# Reading an antibody interface on a HicA family toxin

The antibody Fv studied here covers a largely helical surface of an addiction module toxin of the HicA family. The target's C-terminal helix presents glutamates beside hydrophobic side chains and ends near an arginine, while a second helix and adjoining loops form the rim.

Target sequence: MTKLPVVSGKDVIKALNRAGFYIHHQKGSHVTLRKKEDVKVRVVVPLHRVIKRGTLRSIIKDAGLSVEEFIELLRG

Starting Fv: VH: QVQLVQSGAEVKKPGSSVKVSCKASGGSFSKHAMHWVRQAPGQGLEWIGRILTGIDYTNYNQKFKGRATITADKSTSTAYMELSSLRSEDTAVYYCARLDYDGDTVKFYWGQGTLVTVSS VL: QIQLTQSPSSLSASVGDRVTITCSASSSIKYVYWYQQKPGKAPKAWIYYTSNLQSGVPSRFSGSGSGTDYTLTISSLQPEDFATYYCQQRDDLPFTFGGGTKVEIK

Folding the sequences together gives this model.
Amino acid sequence: MTKLPVVSGKDVIKALNRAGFYIHHQKGSHVTLRKKEDVKVRVVVPLHRVIKRGTLRSIIKDAGLSVEEFIELLRG
Amino acid sequence: QVQLVQSGAEVKKPGSSVKVSCKASGGSFSKHAMHWVRQAPGQGLEWIGRILTGIDYTNYNQKFKGRATITADKSTSTAYMELSSLRSEDTAVYYCARLDYDGDTVKFYWGQGTLVTVSS
Amino acid sequence: QIQLTQSPSSLSASVGDRVTITCSASSSIKYVYWYQQKPGKAPKAWIYYTSNLQSGVPSRFSGSGSGTDYTLTISSLQPEDFATYYCQQRDDLPFTFGGGTKVEIK
Repeated sequence: MTKLPVVSGKDVIKALNRAGFYIHHQKGSHVTLRKKEDVKVRVVVPLHRVIKRGTLRSIIKDAGLSVEEFIELLRG
Repeated sequence: QVQLVQSGAEVKKPGSSVKVSCKASGGSFSKHAMHWVRQAPGQGLEWIGRILTGIDYTNYNQKFKGRATITADKSTSTAYMELSSLRSEDTAVYYCARLDYDGDTVKFYWGQGTLVTVSS
Repeated sequence: QIQLTQSPSSLSASVGDRVTITCSASSSIKYVYWYQQKPGKAPKAWIYYTSNLQSGVPSRFSGSGSGTDYTLTISSLQPEDFATYYCQQRDDLPFTFGGGTKVEIK
């Protein structure tokens, strides 16, 4: 229902950093982030210039965010 | 339609604490962040912080870190801002605000404000 | 943190005048948000993402800018435009406001 913006993998990582995620490691073109306060929560972000909408929705879900919260983190 | 209704005005002594509430109606409380902003009499706006209610995560203006605590109760759709160790400089109207993002648009909702007066 | 400097801090103008308010950031930001506030009232969102008018904002208002320099323009000032206007950046924490520009009608 809520429309997703067009974003890069770097944009996604920046947004997640603002929600207490940190880069754990990178393997090829994929970055794994973990939640500082609960390291069991992990999210894998591909470093594409444009993230496919389905992939983006999966990342948001894995981060435990609503779409609206993710856009908040992205846009302020 | 979203409405944000805040608790009533408070008069506090220096060194005490205040906890302001902001009750949201109209749904989607857990999908959106709640922001807190204050305005001292005759002065500009100052951002205090926000809570991402879905993941229970907060960002604070560094100026208030250690004194401000922002929380949310999903079961009552209510956000709270507590400010401790009050000083006269904390006299201000405190606002809650919510931004409802949808793609490239955003809708803003503001509470009516809560006057907190700190005097001896 | 990113500081926003608004100019002028206050101005007085006649109905029909073109009014320009500036907002300068201490480092590059992607967007600015503008708010209108009348005495005794909560702020109202006015312009988001630099140039997009909120619903109900008259078309005489416009916003522009990029990098560090942003403007809000009123093409033909009306009596109801008496207010204080604030810019805000939401690009970097903490989300800072400009000091405000008070617009008075002569």

All structures and outcomes here come from computed predictions of the interface, and none has been checked by experiment. Numbering is sequential along each chain, and binder residues are marked heavy or light.

At the start, heavy H35 and R50 converge on target E72, and heavy K31, H32 and G54 meet the stretch from target S66 to E69. Heavy Y101 lies along the end of the helix, where heavy D104 and the light chain surround target R75 and G76. This Fv serves as the current lead, against which each design is compared until one replaces it.

## The C-terminal helix and its glutamates

Design 1, heavy H35Y/Y101E/D104E with light Y49D, ranks far worse than the current lead. No reliable pose emerges, so only the old contacts offer clues. Heavy H35 hydrogen-bonds to target E72, and both replaced tyrosines rest against target R75. Exchanging those rings for carboxylates near an acidic helix plausibly costs packing and adds repulsion.

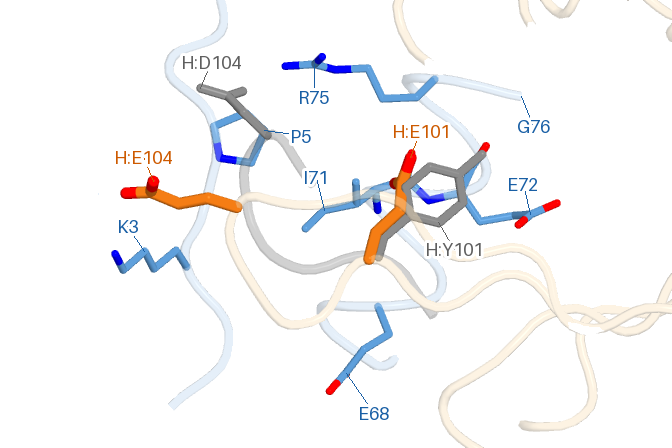
Heavy Y101E/D104E is overlaid on the lead's pose near target E72 and R75, with old side chains gray, new ones orange and target residues blue. Dashes in these pictures mark polar contacts in a single prediction; the text follows the consensus of the predictions, so the two can differ.

Design 2 carries heavy K31S/T53P/G54S/L99I and ranks about level, leaving the lead in place. Heavy S31 keeps the backbone hydrogen bond to target S66 but gives up lysine's packing and the backbone bond to target E69. Heavy S54 adds a side-chain hydrogen bond to that glutamate, while heavy positions 53 and 99 remain marginal. Elsewhere, contacts are gained at target E72 and lost at R75, so the changes may cancel.

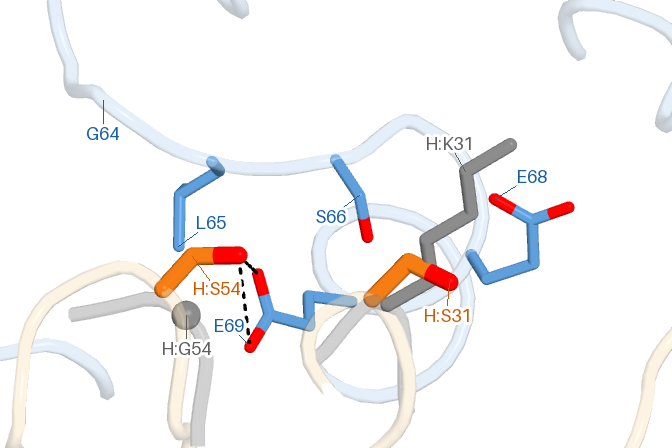
Heavy K31S/G54S appears beside target S66, E68 and E69.

Design 3, heavy S30D/H32I/R50K/L52V, is predicted to impair binding severely. In the lead, heavy R50 forms a salt bridge with target E72, heavy H32 contacts target E68, and heavy L52 covers target E69 and L73. The variant cannot be placed with confidence. Lysine keeps the charge but may miss arginine's geometry, and the aspartate brings negative charge toward target E69.

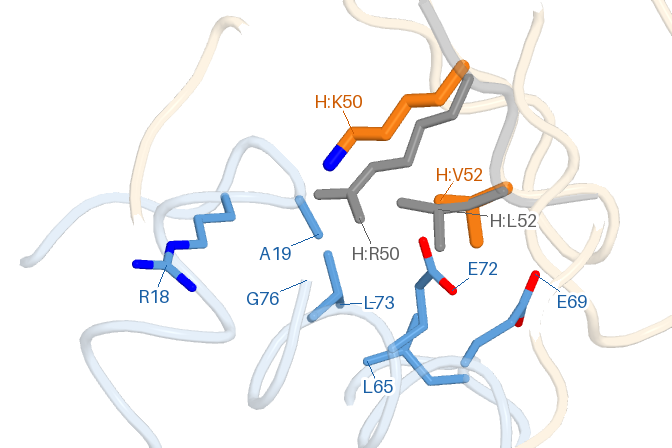
Heavy R50K/L52V is superimposed on the lead's pose near target E69, E72 and L73.

Design 4 pairs heavy K31T with light R90A and is far inferior by the score. Its binding mode is uncertain. Alanine cannot reproduce the hydrogen bond from light R90 to the backbone of target G76, and threonine lacks the long side chain that heavy K31 lays against target S66 and E68. Either loss could loosen one end of the helix.

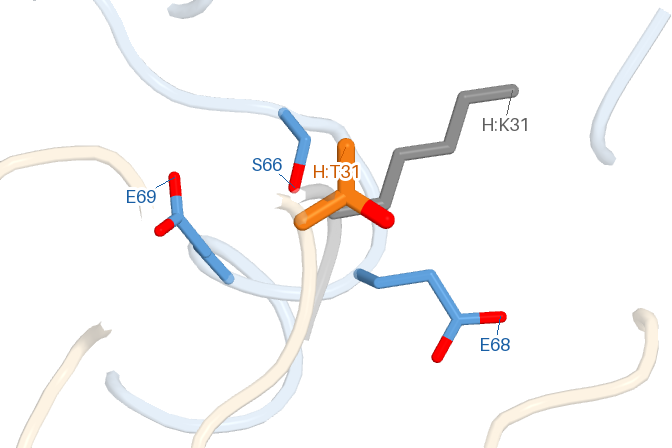
Heavy K31T is shown with target S66, E68 and E69.

With heavy R50N/Y101F and light Y49W/R90K, design 5 ranks far worse. There is no dependable structure to inspect, but asparagine cannot maintain the salt bridge to target E72, and phenylalanine lacks the hydroxyl that heavy Y101 offers target G76. The light mutations preserve chemical class while altering shape beside target R75 and G76.

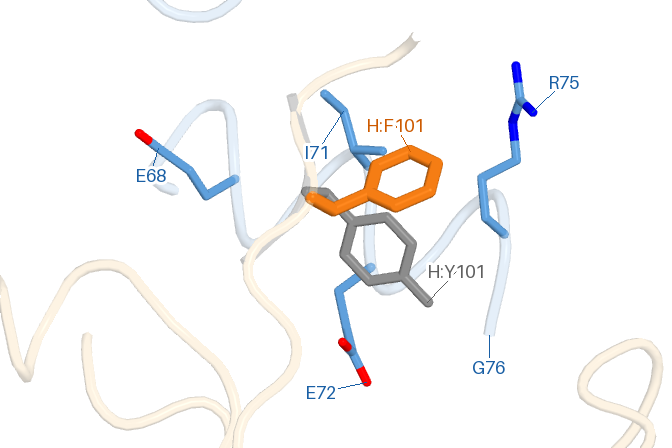
Heavy Y101F is laid onto the lead's pose beside target I71, E72, R75 and G76.

Design 6, heavy Y101M/D102E, ranks worse. Methionine still lies against target I71 and E72 but loses tyrosine's contacts with target R75 and G76. Heavy D102 only grazes the target's N-terminus, and glutamate finds no steady partner. The reduced coverage at heavy position 101 seems the likelier cause.

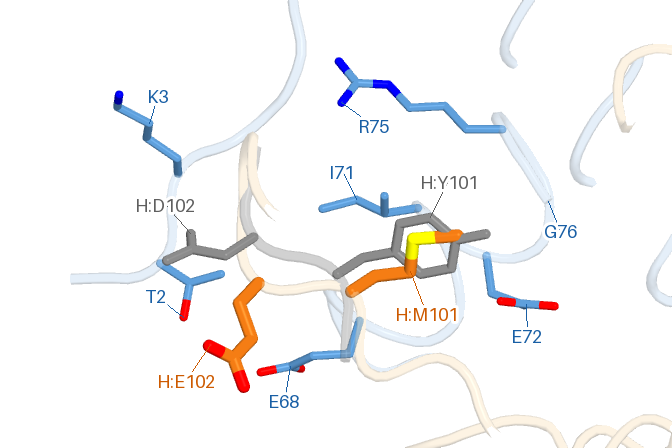
Heavy Y101M/D102E is shown with target T2, K3, I71, E72 and R75.

## Heavy CDR2 and the loop before the helix

Design 7 combines heavy I55Q with light Q54A and is predicted to improve binding. Heavy I55 simply rests on target L65. Glutamine preserves that contact, lies against target E69, and hydrogen-bonds to target K35, E69 and the G64 backbone, although heavy L52 and G54 lose contacts with target E69. An amide both donates and accepts hydrogen bonds, which appears to suit this mixed-charge rim. Light position 54 makes no steady contact, so the heavy mutation is the likelier contributor, though it is not isolated. Both are carried forward in the new lead.

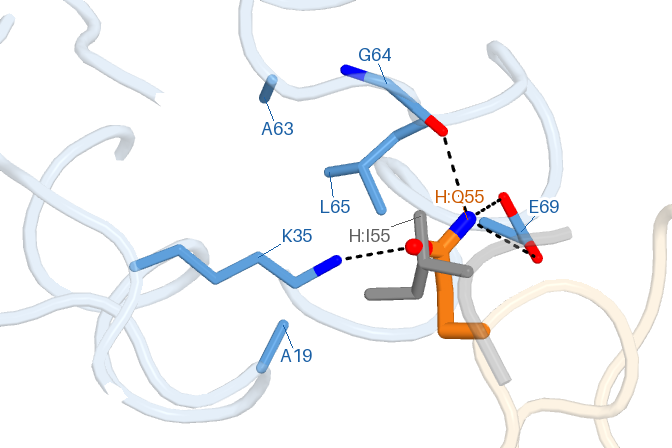
Heavy I55Q is shown among target K35, G64, L65 and E69.

Design 8 adds heavy K31S/G54S and is inferior to the current lead by the score. Heavy S54 gains hydrogen bonds to target G64 and E69, but heavy Q55 lets go of target E69 and picks up the target A63 backbone, suggesting that the neighbors compete. Heavy S31 loses packing against target S66, heavy D100 comes close to the like-charged target E68, and light D92 loses a salt bridge to target K14.

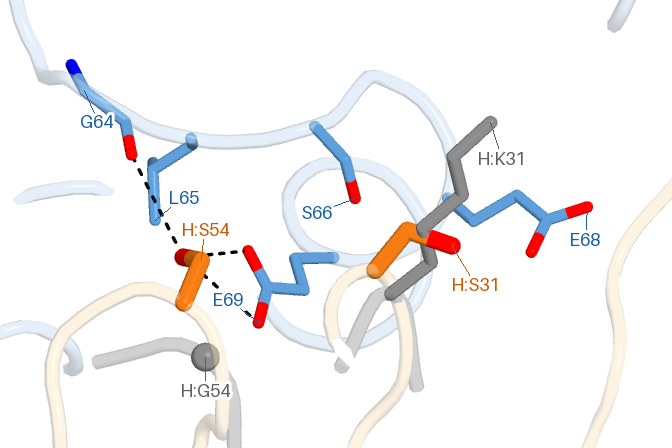
Heavy K31S/G54S is drawn with target G64, S66, E68 and E69.

## The flanks of the helix

For design 9, heavy Y57R/Y101E with light Y33F/D92N, the ranking is far worse. No convincing pose is found. In the lead, heavy Y57 covers target A19 and G20, light Y33 hydrogen-bonds to the target R75 backbone, and light D92 pairs with target K14 and R18. The mutations remove the ring, hydroxyl and charge behind those contacts, and again put glutamate beside the acidic helix.

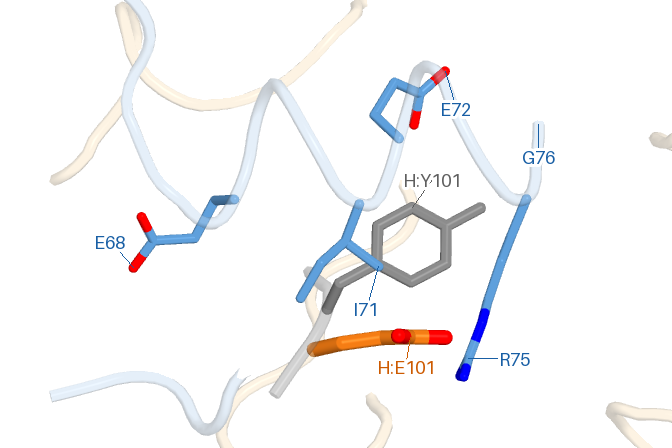
Heavy Y101E is overlaid on the lead's pose near target E68, I71, E72 and R75.

Design 10, heavy K31S/Q55N/D102Y with light I29V, is predicted to impair binding. Asparagine is a methylene shorter than glutamine and here only brushes target G64, L65 and E69. Heavy S31 again sheds packing, and the other mutated residues make no lasting contact. New hydrogen bonds from heavy G54 and Y101 to target E69 and E72 apparently do not compensate.

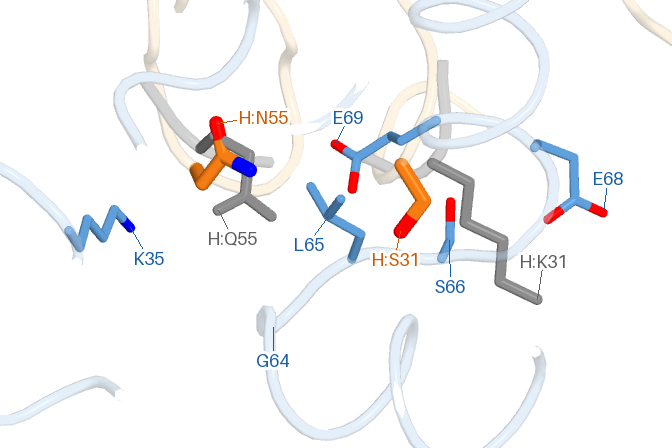
Heavy Q55N/K31S appears with target K35, G64, S66 and E69.

Design 11 introduces heavy S30Y/K31Q/L52W and light Y33Q, and ranks far worse. Its placement is unresolved, so any explanation is tentative. Tryptophan may be too bulky where heavy L52 meets target L73, and glutamine may not reproduce the hydrogen bond from light Y33 to the target R75 backbone.

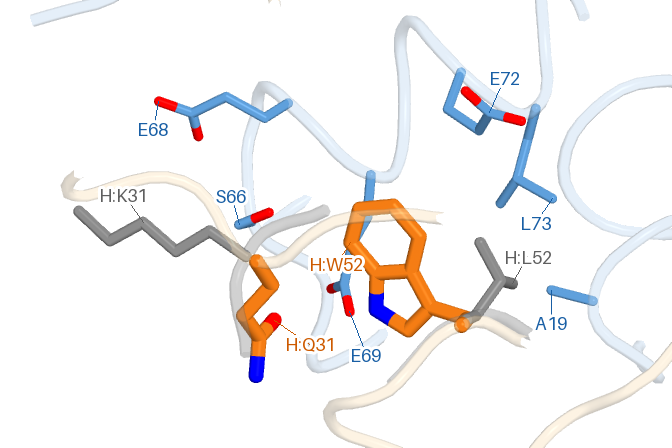
Heavy L52W/K31Q is superimposed on the lead's pose near target A19, S66 and L73.

Design 12, heavy K31N/A33S/L52T with light F95M, is far inferior by the score. Heavy S33 gains hydrogen bonds to target E72, but that glutamate loses its bond to heavy H35 and its salt bridge to heavy R50. Heavy N31 moves from target S66 to E68 and E69, while heavy T52 and light M95 scarcely reach target L73 and G76. A hydroxyl seems a poor exchange for a charged partner and close packing.

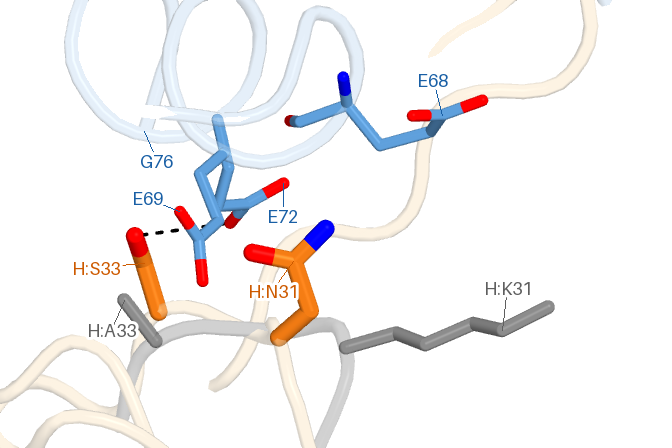
Heavy K31N/A33S is shown near target E68, E69 and E72, with the old binder laid onto the new pose.

## The rim of the site and the loops facing it

Design 13 joins heavy Q55I to light K30N and is predicted to impair binding greatly. Isoleucine retains only the contact with target L65, giving up glutamine's hydrogen bonds. Light N30 also loses the salt bridge that lysine makes with target D11. Heavy L52 and G54 regain their contacts with target E69, but this apparently falls short of the combined losses.

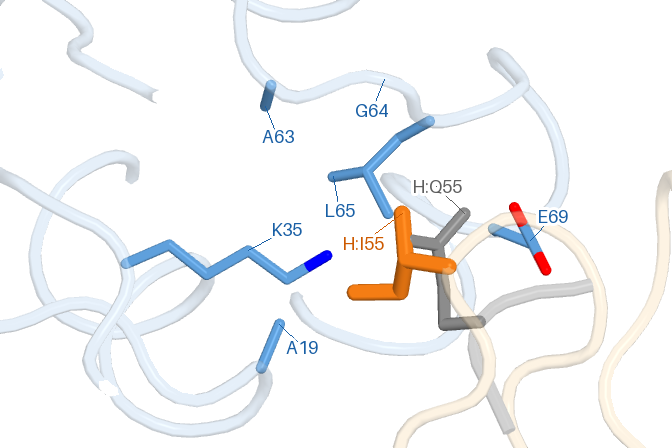
Heavy Q55I is drawn beside target K35, G64, L65 and E69.

Design 14, heavy H32Y/Y57D with light Y33Q/D92E, ranks far worse. It yields no trustworthy pose. Aspartate is probably a poor substitute for the ring covering target A19 and G20, but the partners of target E68, R75, K14 and R18 change as well, so the cause stays open.

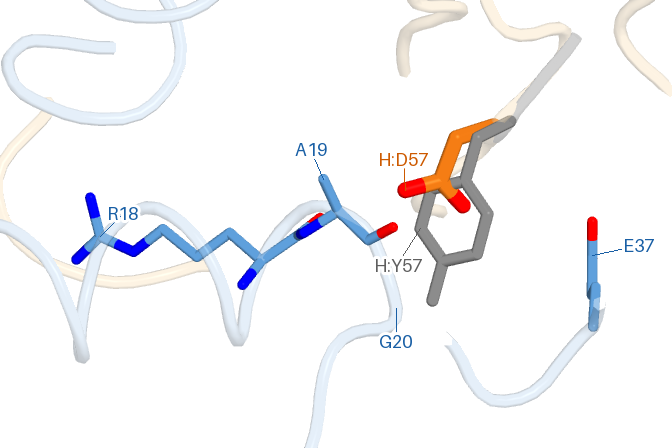
Heavy Y57D is laid onto the lead's pose near target R18, A19, G20 and E37.

Design 15 carries heavy Q55N/L99A/D102Y with light I29V and roughly ties with the current lead, which stays. Heavy N55 loses glutamine's hydrogen bonds but holds target L65 and bonds to the target A63 backbone. Light R90 gains a salt bridge to target E72 as light D92 loses one to target K14. Design 10 differs only in having heavy S31 and L99, so keeping heavy K31, shrinking heavy position 99, or both may help.

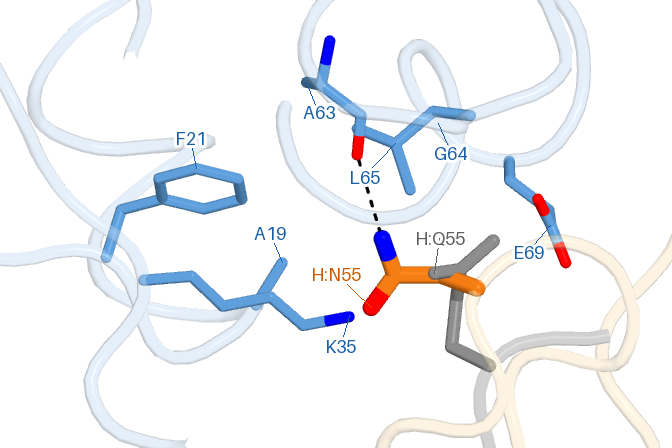
Heavy Q55N is shown with target K35, A63, L65 and E69.

Design 16, heavy G54S/Q55I/L99P/K107T, is superior by the score. Heavy S54 hydrogen-bonds to target E69 and the G64 backbone, the heavy T53 backbone also engages target E69, and heavy I55 settles against target G64 and L65. Serine appears to take over much of glutamine's polar role. The gain comes despite lost salt bridges to target D11 and K14 and lost packing between heavy A33 and target E72.

The same serine and isoleucine pair brings no net gain in design 2, so context matters. Heavy P99 hardly meets the target and heavy T107 has no steady contact, leaving any contribution from them unexplained. All four mutations pass into the new lead.

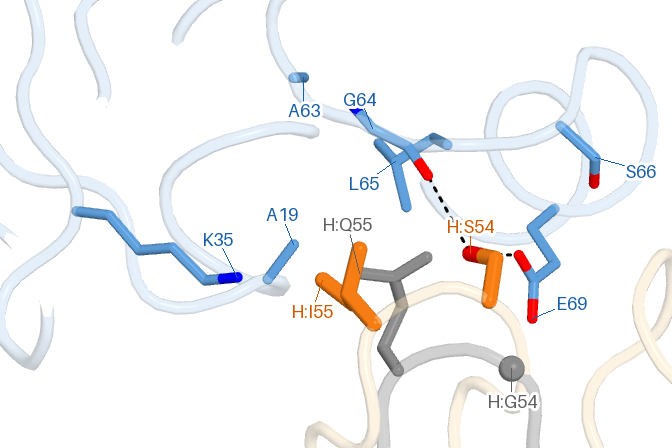
Heavy Q55I/G54S appears beside target G64, L65 and E69.

Design 17, heavy S54Y/Y101H with light Y33S/F95Y, ranks far worse than the current lead. The pose shifts, and heavy Y54 meets target Q26, S29 and L47 instead of G64 and E69. Heavy H101 and light S33 lose hold of the helix, and light Y95 leaves target G76. Tyrosine may not fit the serine's site, just as the contacts at the helix end are weakened.

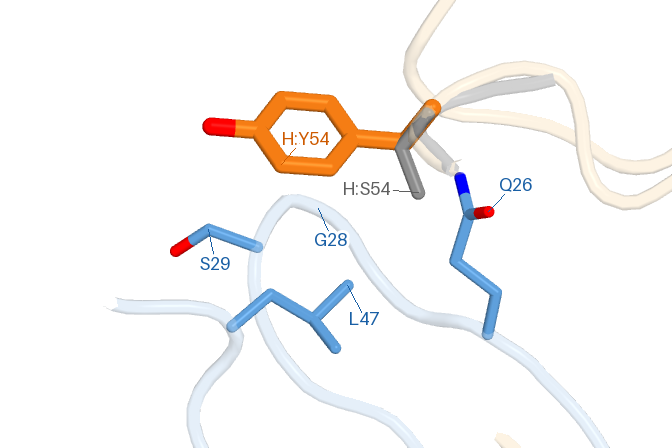
Heavy S54Y is shown near target Q26, S29 and L47, with the old binder laid onto the new pose.

## The whole interface

Design 16 is the best overall and ranks far better than the start. It retains heavy G54S/L99P/K107T and light Q54A, with heavy position 55 back at its original isoleucine.

Final Fv: VH: QVQLVQSGAEVKKPGSSVKVSCKASGGSFSKHAMHWVRQAPGQGLEWIGRILTSIDYTNYNQKFKGRATITADKSTSTAYMELSSLRSEDTAVYYCARPDYDGDTVTFYWGQGTLVTVSS VL: QIQLTQSPSSLSASVGDRVTITCSASSSIKYVYWYQQKPGKAPKAWIYYTSNLASGVPSRFSGSGSGTDYTLTISSLQPEDFATYYCQQRDDLPFTFGGGTKVEIK

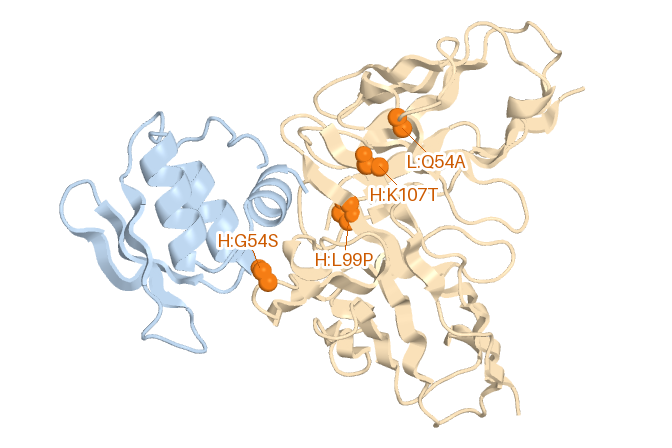
The final complex shows the target in pale blue and the binder in pale orange, with side chains that differ from the start as orange spheres.

The predictions favor hydrogen-bond donors and positive charge facing the acidic helix: heavy H35 and R50 at target E72, with heavy K31 and H32 along target S66 and E68. At the helix end, they favor the ring of heavy Y101 over target I71 and E72, acidic heavy D104 and light Y33 and Y49 around target R75, and light R90 and F95 at target G76. Heavy L52 and Y57 supply nonpolar cover for target A19, G20 and L73. These residues are mutated only in combinations, so their individual importance is inferred.

Both predicted gains involve polar contacts from heavy CDR2 to target G64 and E69, with packing on target L65 preserved. Either heavy Q55 beside G54, or the small heavy S54 beside a hydrophobic I55, can provide this. The predictions argue for caution about combining that serine with that glutamine, placing bulky rings at heavy positions 52 and 54, replacing interface tyrosines with acids, or removing the arginines that meet target E72 and G76.